# Antibody variants against methyltransferase-like protein 23

The target is vertebrate methyltransferase-like protein 23, and the binder is an antibody Fv.

Target sequence: MYVWPCAVVLAQYLWFHRRSLPGKAVLEIGAGVSLPGIVAAKCGAEVILSDSSELPHCLEMCRQSLEMNNLPRVRVVGLTWGHVCPDLLALPPQDIILASDVFFEPEDFEDILTTVYFLMQKNPKVQLWSTYQC

Starting design: VH: EVQLVQSGAEVKKPGASVKVSCKASGYTFDLFLMHWVRQAPGQGLEWIGGISPIFGKTIYRRKFQGRVTMTADTSTSTVYMELSSLRSEDTAVYYCARSFYRAFDYWGQGTLVTVSS VL: DVQVTQSPSSLSASVGDRVTITCRSSQSLQKKPGTYLLSWYLHKPGKAPQLLIYEASNRASGVPDRFSGSGSGTDFTLTISSLQPEDFATYYCMQGLRVPYTFGQGTKVEIK

The predicted pose of the binder on its target:
């Protein structure tokens, strides 16, 4: 598990290590800003952006960011934190999970980590790359 | 199999501090919050607080704010709870508990802390 | 803070009896439609508490099917369909919606 100060620093780290990203399956959770996921996609990763299914404006922001960056084939998926939902079950195994800017109530940490736990069951070698509030 | 093994019973005087450990095994330690719950004699269960081992972030019940410190050592999969300025009403069995689905699915065996003159 | 109150405080029952314990919350425990963050625990002296029910109605792994949970909003019920000798214990409900997480005062189930 790896933790960075903010999404911008995580995006810079992805760019710096871009040689390792082609062909990697990458899921960004809480992708509202989408910067780390967009950088990973630009570097050749197979990226899925996700945010809460209860925040349609955040999901639309993800889609708009992808359009602006000429990444129309990148999927955007709504998830329900802390639950096994159909969209979570349908996700392919991931190599890297990006958890940027998911700093909400303490209870939200429990729900997000539960969702990460289920993603790890799909691929036990998956790495979690997260950020904390700057 | 998930196990939480706590340190042994403690006897303390008023005004002292106690530090209880909880060693976890059988699961990915970093992915679950660890909570502390106590039961004083003749009383029900009382939540004290919790910690996220990944972030080192803590939440404490307001009445313990300033007297409790929770820490985690990811290299040993161990959580610690330190309670300072002990009073007789702090006499209780202290449990660590892992949370999953916003419930406490695995509990340590409990640590009796006795505060007496 | 969210308070939860159990009823009754104690009861006496015989092996084979159907036992019902209620828990009432001071506010709705709904996280989202159909999901209520109330859990039930069994506690025997000298032992750690044991999770029975999570999210109001889901049995935890290894819990016998004689235990069931129901309810919504503010009112929840634990039912033991046929009481066994090992079920004599104190039972607690807990709300997990908001910190501080809070427990009911407990219900002691005693042999008649």
């Amino acid at each position: 598990m790896y933790v960075w100060p903010c999404a911008v620093v995580l995006a810079q780290y992805l760019w710096f290590h871009r040689r390792s990203l082609p062909g990697k399956a990458v899921l960004e959770i809480g992708a509202g800003v989408s910067l780390p996921g967009i950088v990973a996609a630009k570097c050749g990763a197979e990226v899925i952006l996700s945010d809460s299914s209860e925040l349609p404006h955040c999901l639309e922001m993800c889609r708009q960011s992808l359009e602006m960056n000429n990444l129309p084939r990148v999927r955007v998926v709504g998830l329900t934190w802390g639950h096994v939902c159909p969209d979570l079950l349908a996700l392919p195994p991931q190599d890297i999970i990006l958890a940027s800017d998911v700093f909400f109530e303490p209870e939200d940490f429990e729900d997000i980590l539960t969702t990460v736990y289920f993603l790890m069951q799909k691929n036990p070698k998956v790495q979690l790359w997260s950020t904390y509030q700057c | 199999e998930v196990q939480l093994v706590q340190s042994g019973a403690e006897v303390k005087k008023p005004g002292a501090s106690v530090k209880v450990s909880c060693k976890a095994s059988g699961y990915t330690f970093d992915l679950f919050l660890m909570h502390w719950v106590r039961q004083a004699p003749g009383q029900g269960l009382e939540w004290i607080g919790g910690i996220s081992p990944i972030f080192g972030k803590t939440i404490y019940r307001r009445k313990f704010q300033g007297r409790v410190t929770m820490t985690a050592d990811t290299s040993t999969s161990t959580v610690y709870m330190e309670l300072s300025s002990l009073r007789s009403e702090d006499t209780a069995v202290y449990y660590c508990a892992r949370s999953f689905y916003r419930a406490f699915d695995y509990w340590g065996q409990g640590t009796l802390v006795t505060v007496s003159s | 803070d969210v308070q939860v109150t159990q009823s009754p405080s104690s009861l006496s029952a015989s092996v084979g009896d159907r036992v019902t314990i209620t828990c009432r919350s001071s506010q709705s425990l709904q996280k989202k439609p159909g999901t209520y963050l109330l859990s039930w625990y069994l506690h025997k002296p000298g032992k750690a508490p044991q999770l029975l029910i999570y999210e109001a109605s889901n049995r935890a792994s290894g819990v016998p099917d004689r235990f069931s949970g129901s309810g919504s909003g503010t009112d929840f019920t634990l039912t033991i369909s046929s009481l066994q000798p090992e079920d004599f214990a104190t039972y607690y409900c807990m709300q997990g919606l908001r910190v501080p997480y809070t427990f009911g005062q407990g219900t002691k189930v005693e042999i008649k």

All structures, and the effect of every substitution, are inferred from computational predictions rather than measured. Numbering is sequential along each chain, and binder residues are labelled heavy or light.

In the starting design, heavy Ser99 and light Tyr101 hydrogen-bond to target Glu110, while heavy Arg102 and light Lys31 form salt bridges with target Asp111. Nonpolar heavy-chain residues cover target Phe109, Tyr117 and Met120 in the same helical region, and heavy CDR2 reaches target Met1 and Val3. This design is the first baseline.

## 1. Heavy Ile54→Leu

Modeling suggests that, upon heavy Ile54→Leu, the binder gains affinity. This CDR2 residue keeps its contact with target Met1 and adds target Val3, perhaps because branching farther from the backbone suits this nonpolar patch. The design becomes the baseline.

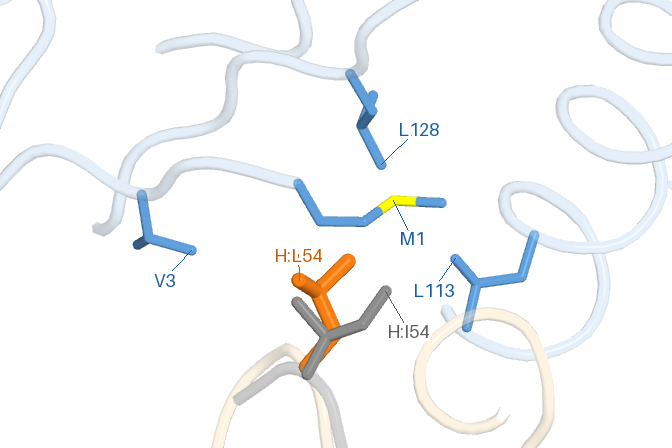
Heavy Ile54→Leu near target Met1 and Val3, with the old side chain gray, the new one orange and target residues blue. Throughout, dashed lines are the polar contacts of just the one model drawn; some don't hold up in repeat predictions, and the text doesn't count them.

## 2. Heavy Arg102→Phe

Heavy Arg102→Phe seems to hurt predicted binding severely. In CDR3, arginine lies against target Glu107 and Glu110 and pairs with target Asp111. With phenylalanine, the binder cannot be placed reliably, plausibly because a neutral ring cannot complement this acidic cluster. Arginine stays.

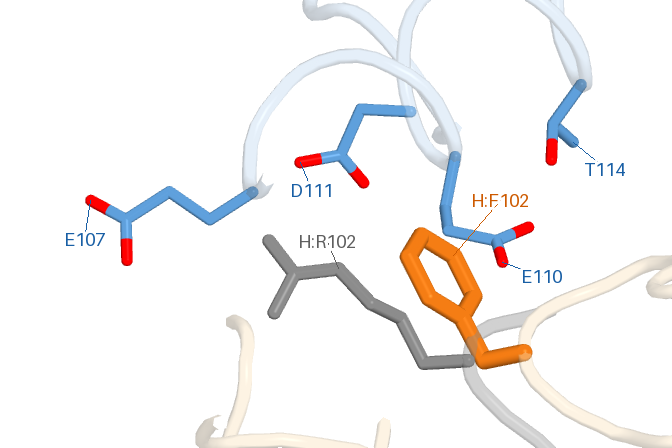
Heavy Arg102→Phe beside target Glu107, Glu110 and Asp111.

## 3. Light Val99→Tyr

With light Val99→Tyr, the binder is predicted to bind much more tightly. This CDR3 position already touches target Glu107 and makes a backbone hydrogen bond to it. Tyrosine preserves both, rests against target Pro106 and hydrogen-bonds to target Glu110, so ring and hydroxyl may each contribute. This is the new baseline.

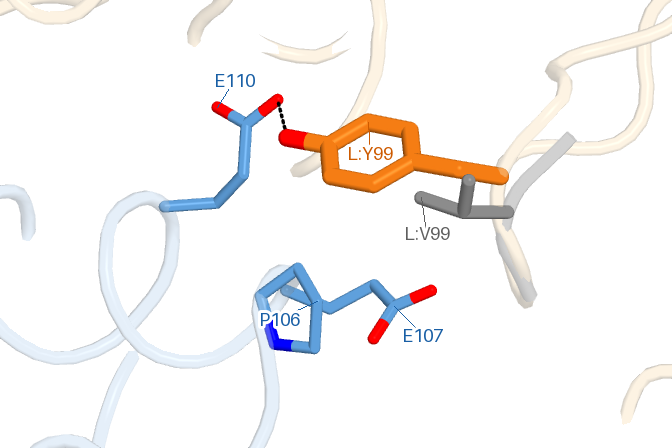
Light Val99→Tyr with target Pro106, Glu107 and Glu110.

## 4. Heavy Ser99→Lys

Modeling suggests that heavy Ser99→Lys costs affinity. In CDR3, a salt bridge replaces serine's hydrogen bond to target Glu110, but heavy His35 and light Tyr99 lose their own bonds to that glutamate. The longer side chain probably disrupts an already crowded network. Serine is kept.

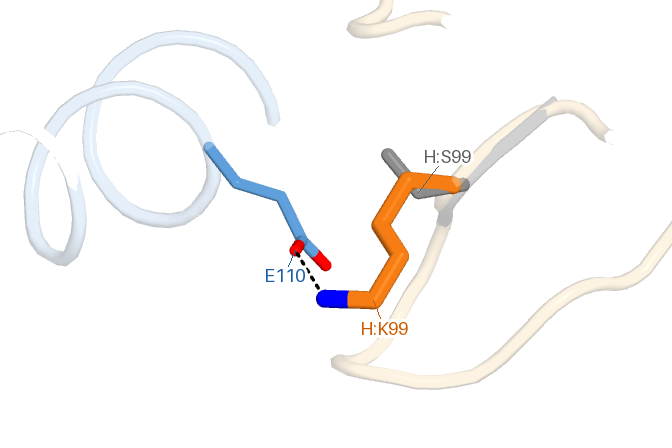
Heavy Ser99→Lys next to target Glu110.

## 5. Heavy Leu31→Lys

Heavy Leu31→Lys seems to hurt modeled binding. Leucine in CDR1 touches target Met1, Val116, Tyr117 and Met120, whereas lysine retains only Val116 and Met120. A flexible, charged side chain likely covers this hydrophobic surface less well. The baseline stands.

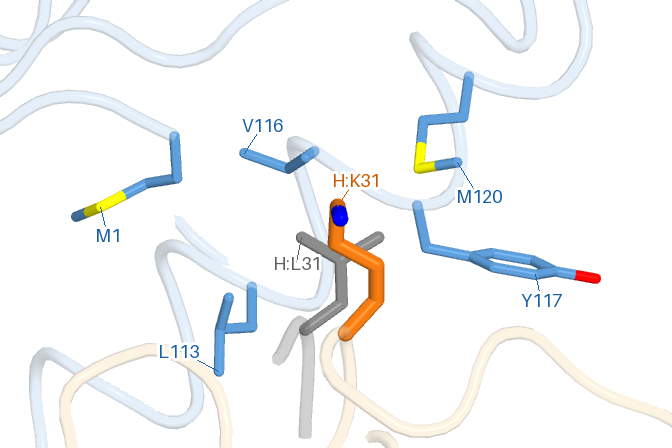
Heavy Leu31→Lys among target Met1, Val116, Tyr117 and Met120.

## 6. Heavy Leu54→Met

With heavy Leu54→Met, the binder is expected to bind about as tightly. Methionine still meets target Met1 and trades target Val3 for Leu113 and Leu128. The exchange of nonpolar contacts appears roughly even, and leucine remains in the baseline.

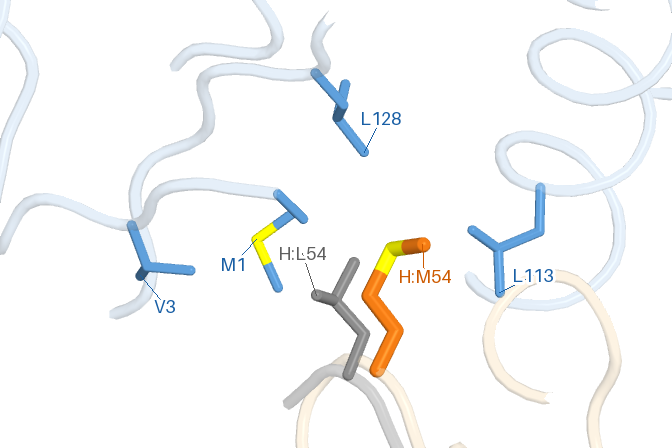
Heavy Leu54→Met with target Met1, Val3, Leu113 and Leu128.

## 7. Heavy His35→Asn

Upon heavy His35→Asn, modeled affinity falls sharply. The CDR1 histidine hydrogen-bonds to target Glu110, while asparagine finds no lasting contact, probably because it is too short. Light Tyr101 now lies against that glutamate, evidently without making up the loss. Histidine stays.

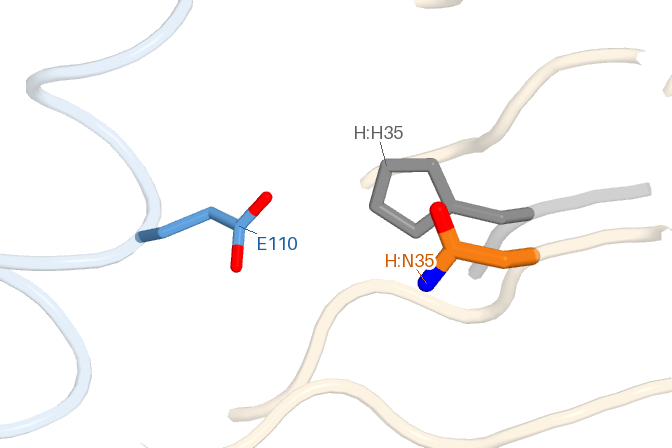
Heavy His35→Asn near target Glu110.

## 8. Heavy Leu31→Phe

Heavy Leu31→Phe seems to weaken predicted binding. Like lysine, phenylalanine keeps target Val116 and Met120 but loses Met1 and Tyr117, although heavy Thr28 gains contact with target Met120. Since a charged and an aromatic replacement lose the same contacts, leucine's shape probably matters beyond its hydrophobicity. The baseline is unchanged.

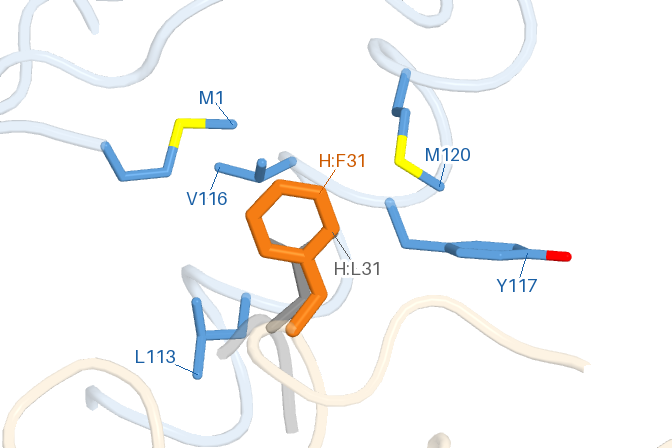
Heavy Leu31→Phe among target Met1, Val116, Tyr117 and Met120.

## 9. Heavy Leu33→Asp

With heavy Leu33→Asp, the binder is predicted to bind far less tightly. This CDR1 leucine sits against target Phe109 and Glu110, and the aspartate design yields no dependable bound structure. Removing nonpolar surface while placing a negative charge near a glutamate is a likely cause. Leucine is retained.

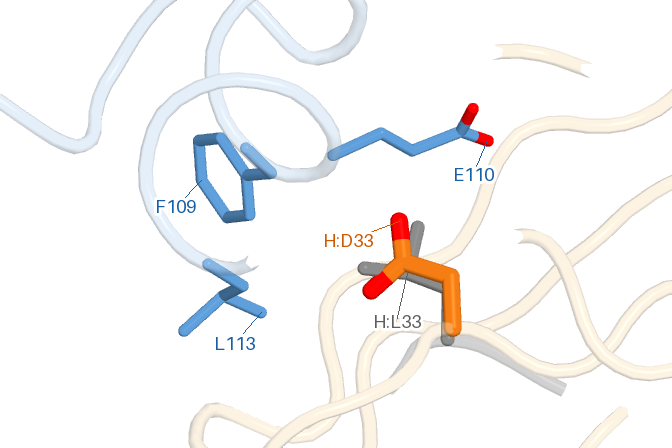
Heavy Leu33→Asp beside target Phe109, Glu110 and Leu113.

## 10. Light Tyr99→Lys

Modeling suggests a large loss of affinity upon light Tyr99→Lys. Lysine forms a salt bridge with target Glu110 but gives up tyrosine's contacts with target Pro106 and Glu107, including the backbone hydrogen bond. Heavy Arg102 rearranges its contacts, and light Lys31 loses its bond to the backbone of target Trp81. Charge pairing apparently cannot replace the ring's fit, and tyrosine stays.

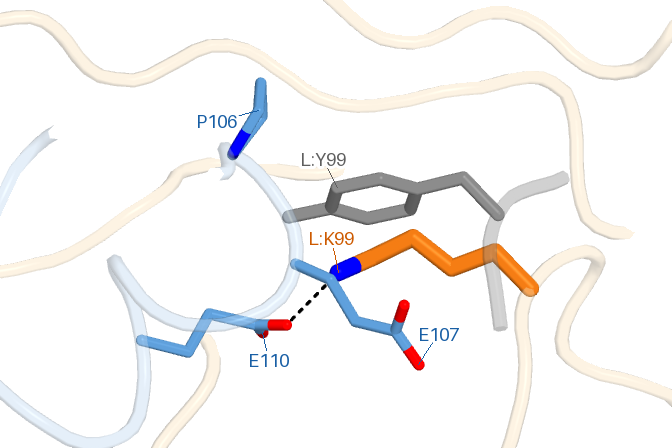
Light Tyr99→Lys with target Pro106, Glu107 and Glu110.

## 11. Heavy Leu33→Glu

Heavy Leu33→Glu seems to hurt computed binding badly. Where leucine rests on target Phe109 and Glu110, glutamate leaves the binder's placement uncertain. Its extra length over aspartate offers no rescue, consistent with a site that disfavors negative charge. The baseline holds.

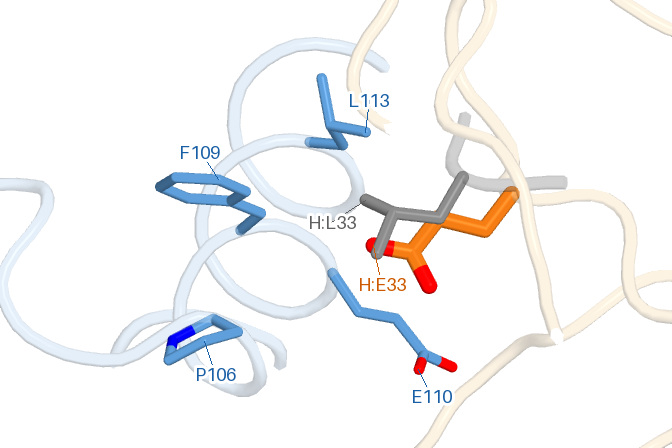
Heavy Leu33→Glu near target Pro106, Phe109, Glu110 and Leu113.

## 12. Heavy Asp30→Leu + light Lys32→Glu

With heavy Asp30→Leu + light Lys32→Glu, the binder is predicted to bind more tightly. Each lies in its chain's CDR1. Heavy position 30 touches target Met1 before and after, and leucine may suit that nonpolar neighbor better. Light position 32 exchanges packing against target Glu54, Thr80 and His83 for a hydrogen bond to His83. Neither substitution can be credited alone, and both enter the baseline.

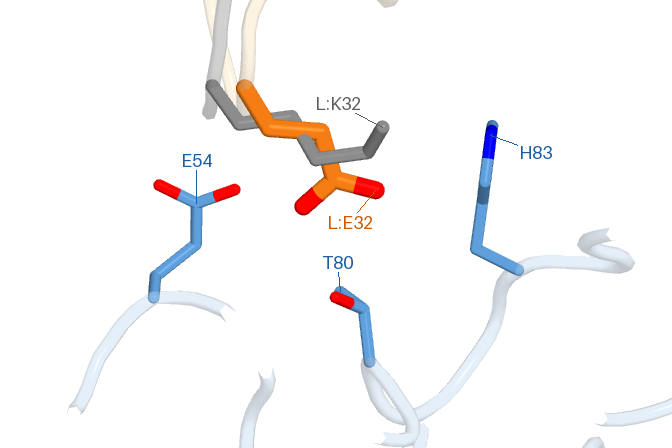
Light Lys32→Glu with target Glu54, Thr80 and His83.

## 13. Heavy Leu33→Ile

Modeling suggests that, upon heavy Leu33→Ile, the binder loses affinity. Isoleucine keeps target Phe109 and Glu110 and adds target Leu113, so the contacts do not explain the decline. The penalty is smaller than with either acid, but leucine stays.

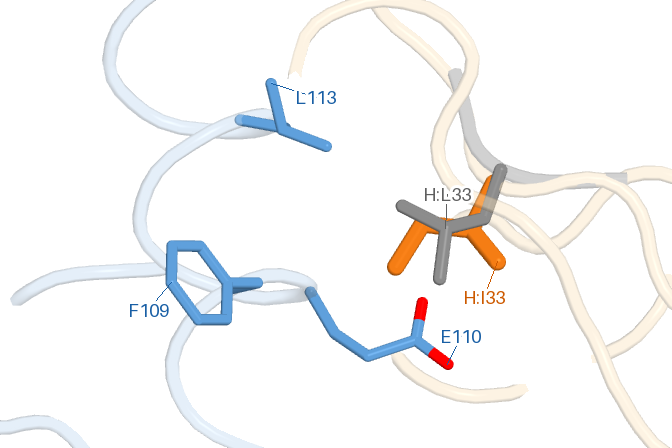
Heavy Leu33→Ile beside target Phe109, Glu110 and Leu113.

## 14. Heavy Thr28→Ile + heavy Phe100→Ile

Heavy Thr28→Ile + heavy Phe100→Ile seems to hurt predicted binding. Heavy position 28 in CDR1 only grazes target Met1, and now also Met120. Heavy position 100 in CDR3 retains target Thr114 and Tyr117. Elsewhere, contacts with target Thr80 and Val84 appear, but heavy Leu30 leaves target Met1 and light Glu32 loses its bond to target His83. Either substitution could be responsible, and neither is carried forward.

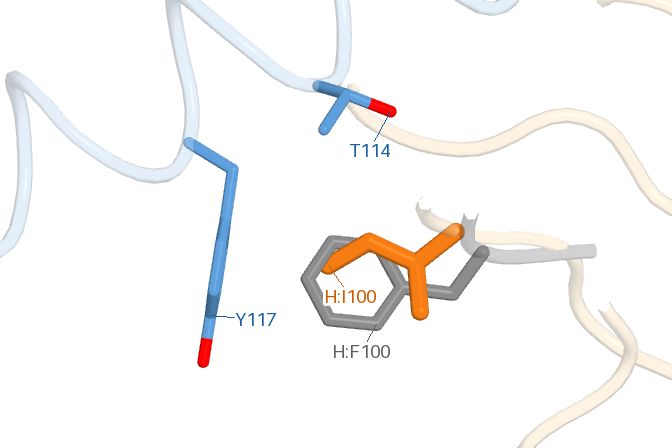
Heavy Phe100→Ile against target Thr114 and Tyr117.

## 15. Heavy Leu30→Asp + light Tyr99→Leu

With heavy Leu30→Asp + light Tyr99→Leu, the binder is expected to bind much less tightly. Heavy Asp30 no longer holds target Met1. Light Leu99 preserves the contacts with target Pro106 and Glu107 but cannot hydrogen-bond to target Glu110. This design alone does not separate the two effects, and the baseline stands.

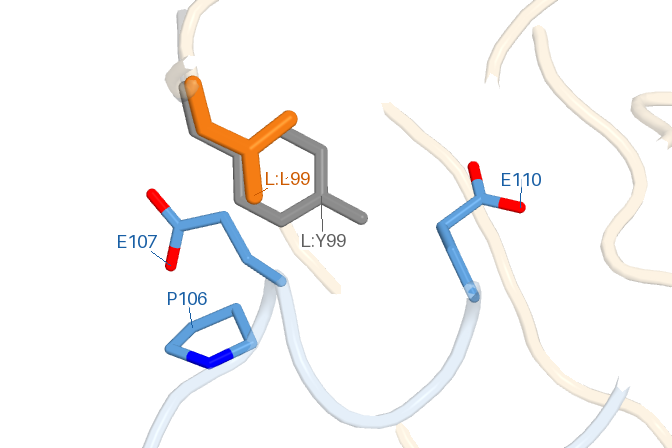
Light Tyr99→Leu with target Pro106, Glu107 and Glu110.

## 16. Light Tyr99→Leu

Modeling suggests that light Tyr99→Leu alone greatly lowers affinity. Contacts with target Pro106 and Glu107 again survive, while the bond to target Glu110 disappears, as does that between light Lys31 and target Trp81. This substitution could therefore account for the large drop in design 15, and tyrosine's combination of packing and hydrogen bonding looks important. Tyrosine is kept.

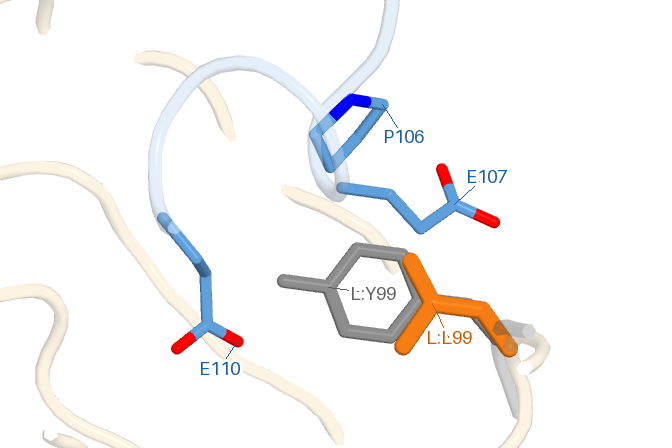
Light Tyr99→Leu beside target Pro106, Glu107 and Glu110.

## The best design and what the target favors

Design 12 ranks highest, with predicted binding far better than the start. It carries heavy Asp30→Leu + heavy Ile54→Leu + light Lys32→Glu + light Val99→Tyr.

Final design: VH: EVQLVQSGAEVKKPGASVKVSCKASGYTFLLFLMHWVRQAPGQGLEWIGGISPLFGKTIYRRKFQGRVTMTADTSTSTVYMELSSLRSEDTAVYYCARSFYRAFDYWGQGTLVTVSS VL: DVQVTQSPSSLSASVGDRVTITCRSSQSLQKEPGTYLLSWYLHKPGKAPQLLIYEASNRASGVPDRFSGSGSGTDFTLTISSLQPEDFATYYCMQGLRYPYTFGQGTKVEIK

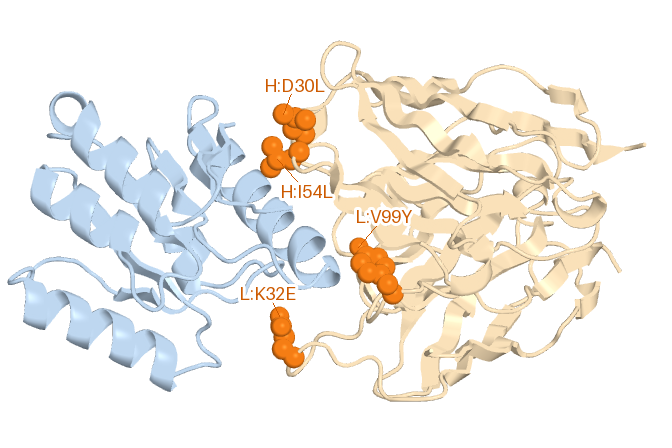
The whole final complex, with the target pale blue, the binder pale orange and side chains that differ from the start as orange spheres.

The predictions favor a closely fitted polar network around target Glu110, supplied by heavy His35, heavy Ser99, light Tyr99 and light Tyr101. Beside it, heavy Arg102 and light Lys31 offer positive charge to target Asp111. Light Lys31 and Tyr101 are never varied, so their roles rest on contacts alone.

On the neighboring hydrophobic surface, the predictions favor leucine at heavy 31 and 33, and leucine or methionine at heavy 54. Heavy Leu30 and light Glu32 are supported as a pair.

They disfavor acids or isoleucine at heavy 33, lysine or phenylalanine at heavy 31, asparagine at heavy 35, phenylalanine at heavy 102 and aliphatic side chains at light 99. Lysine at position 99 of either chain also ranks lower despite its salt bridge: this acidic site appears to reward well-placed hydrogen bonds and packing more than added positive charge.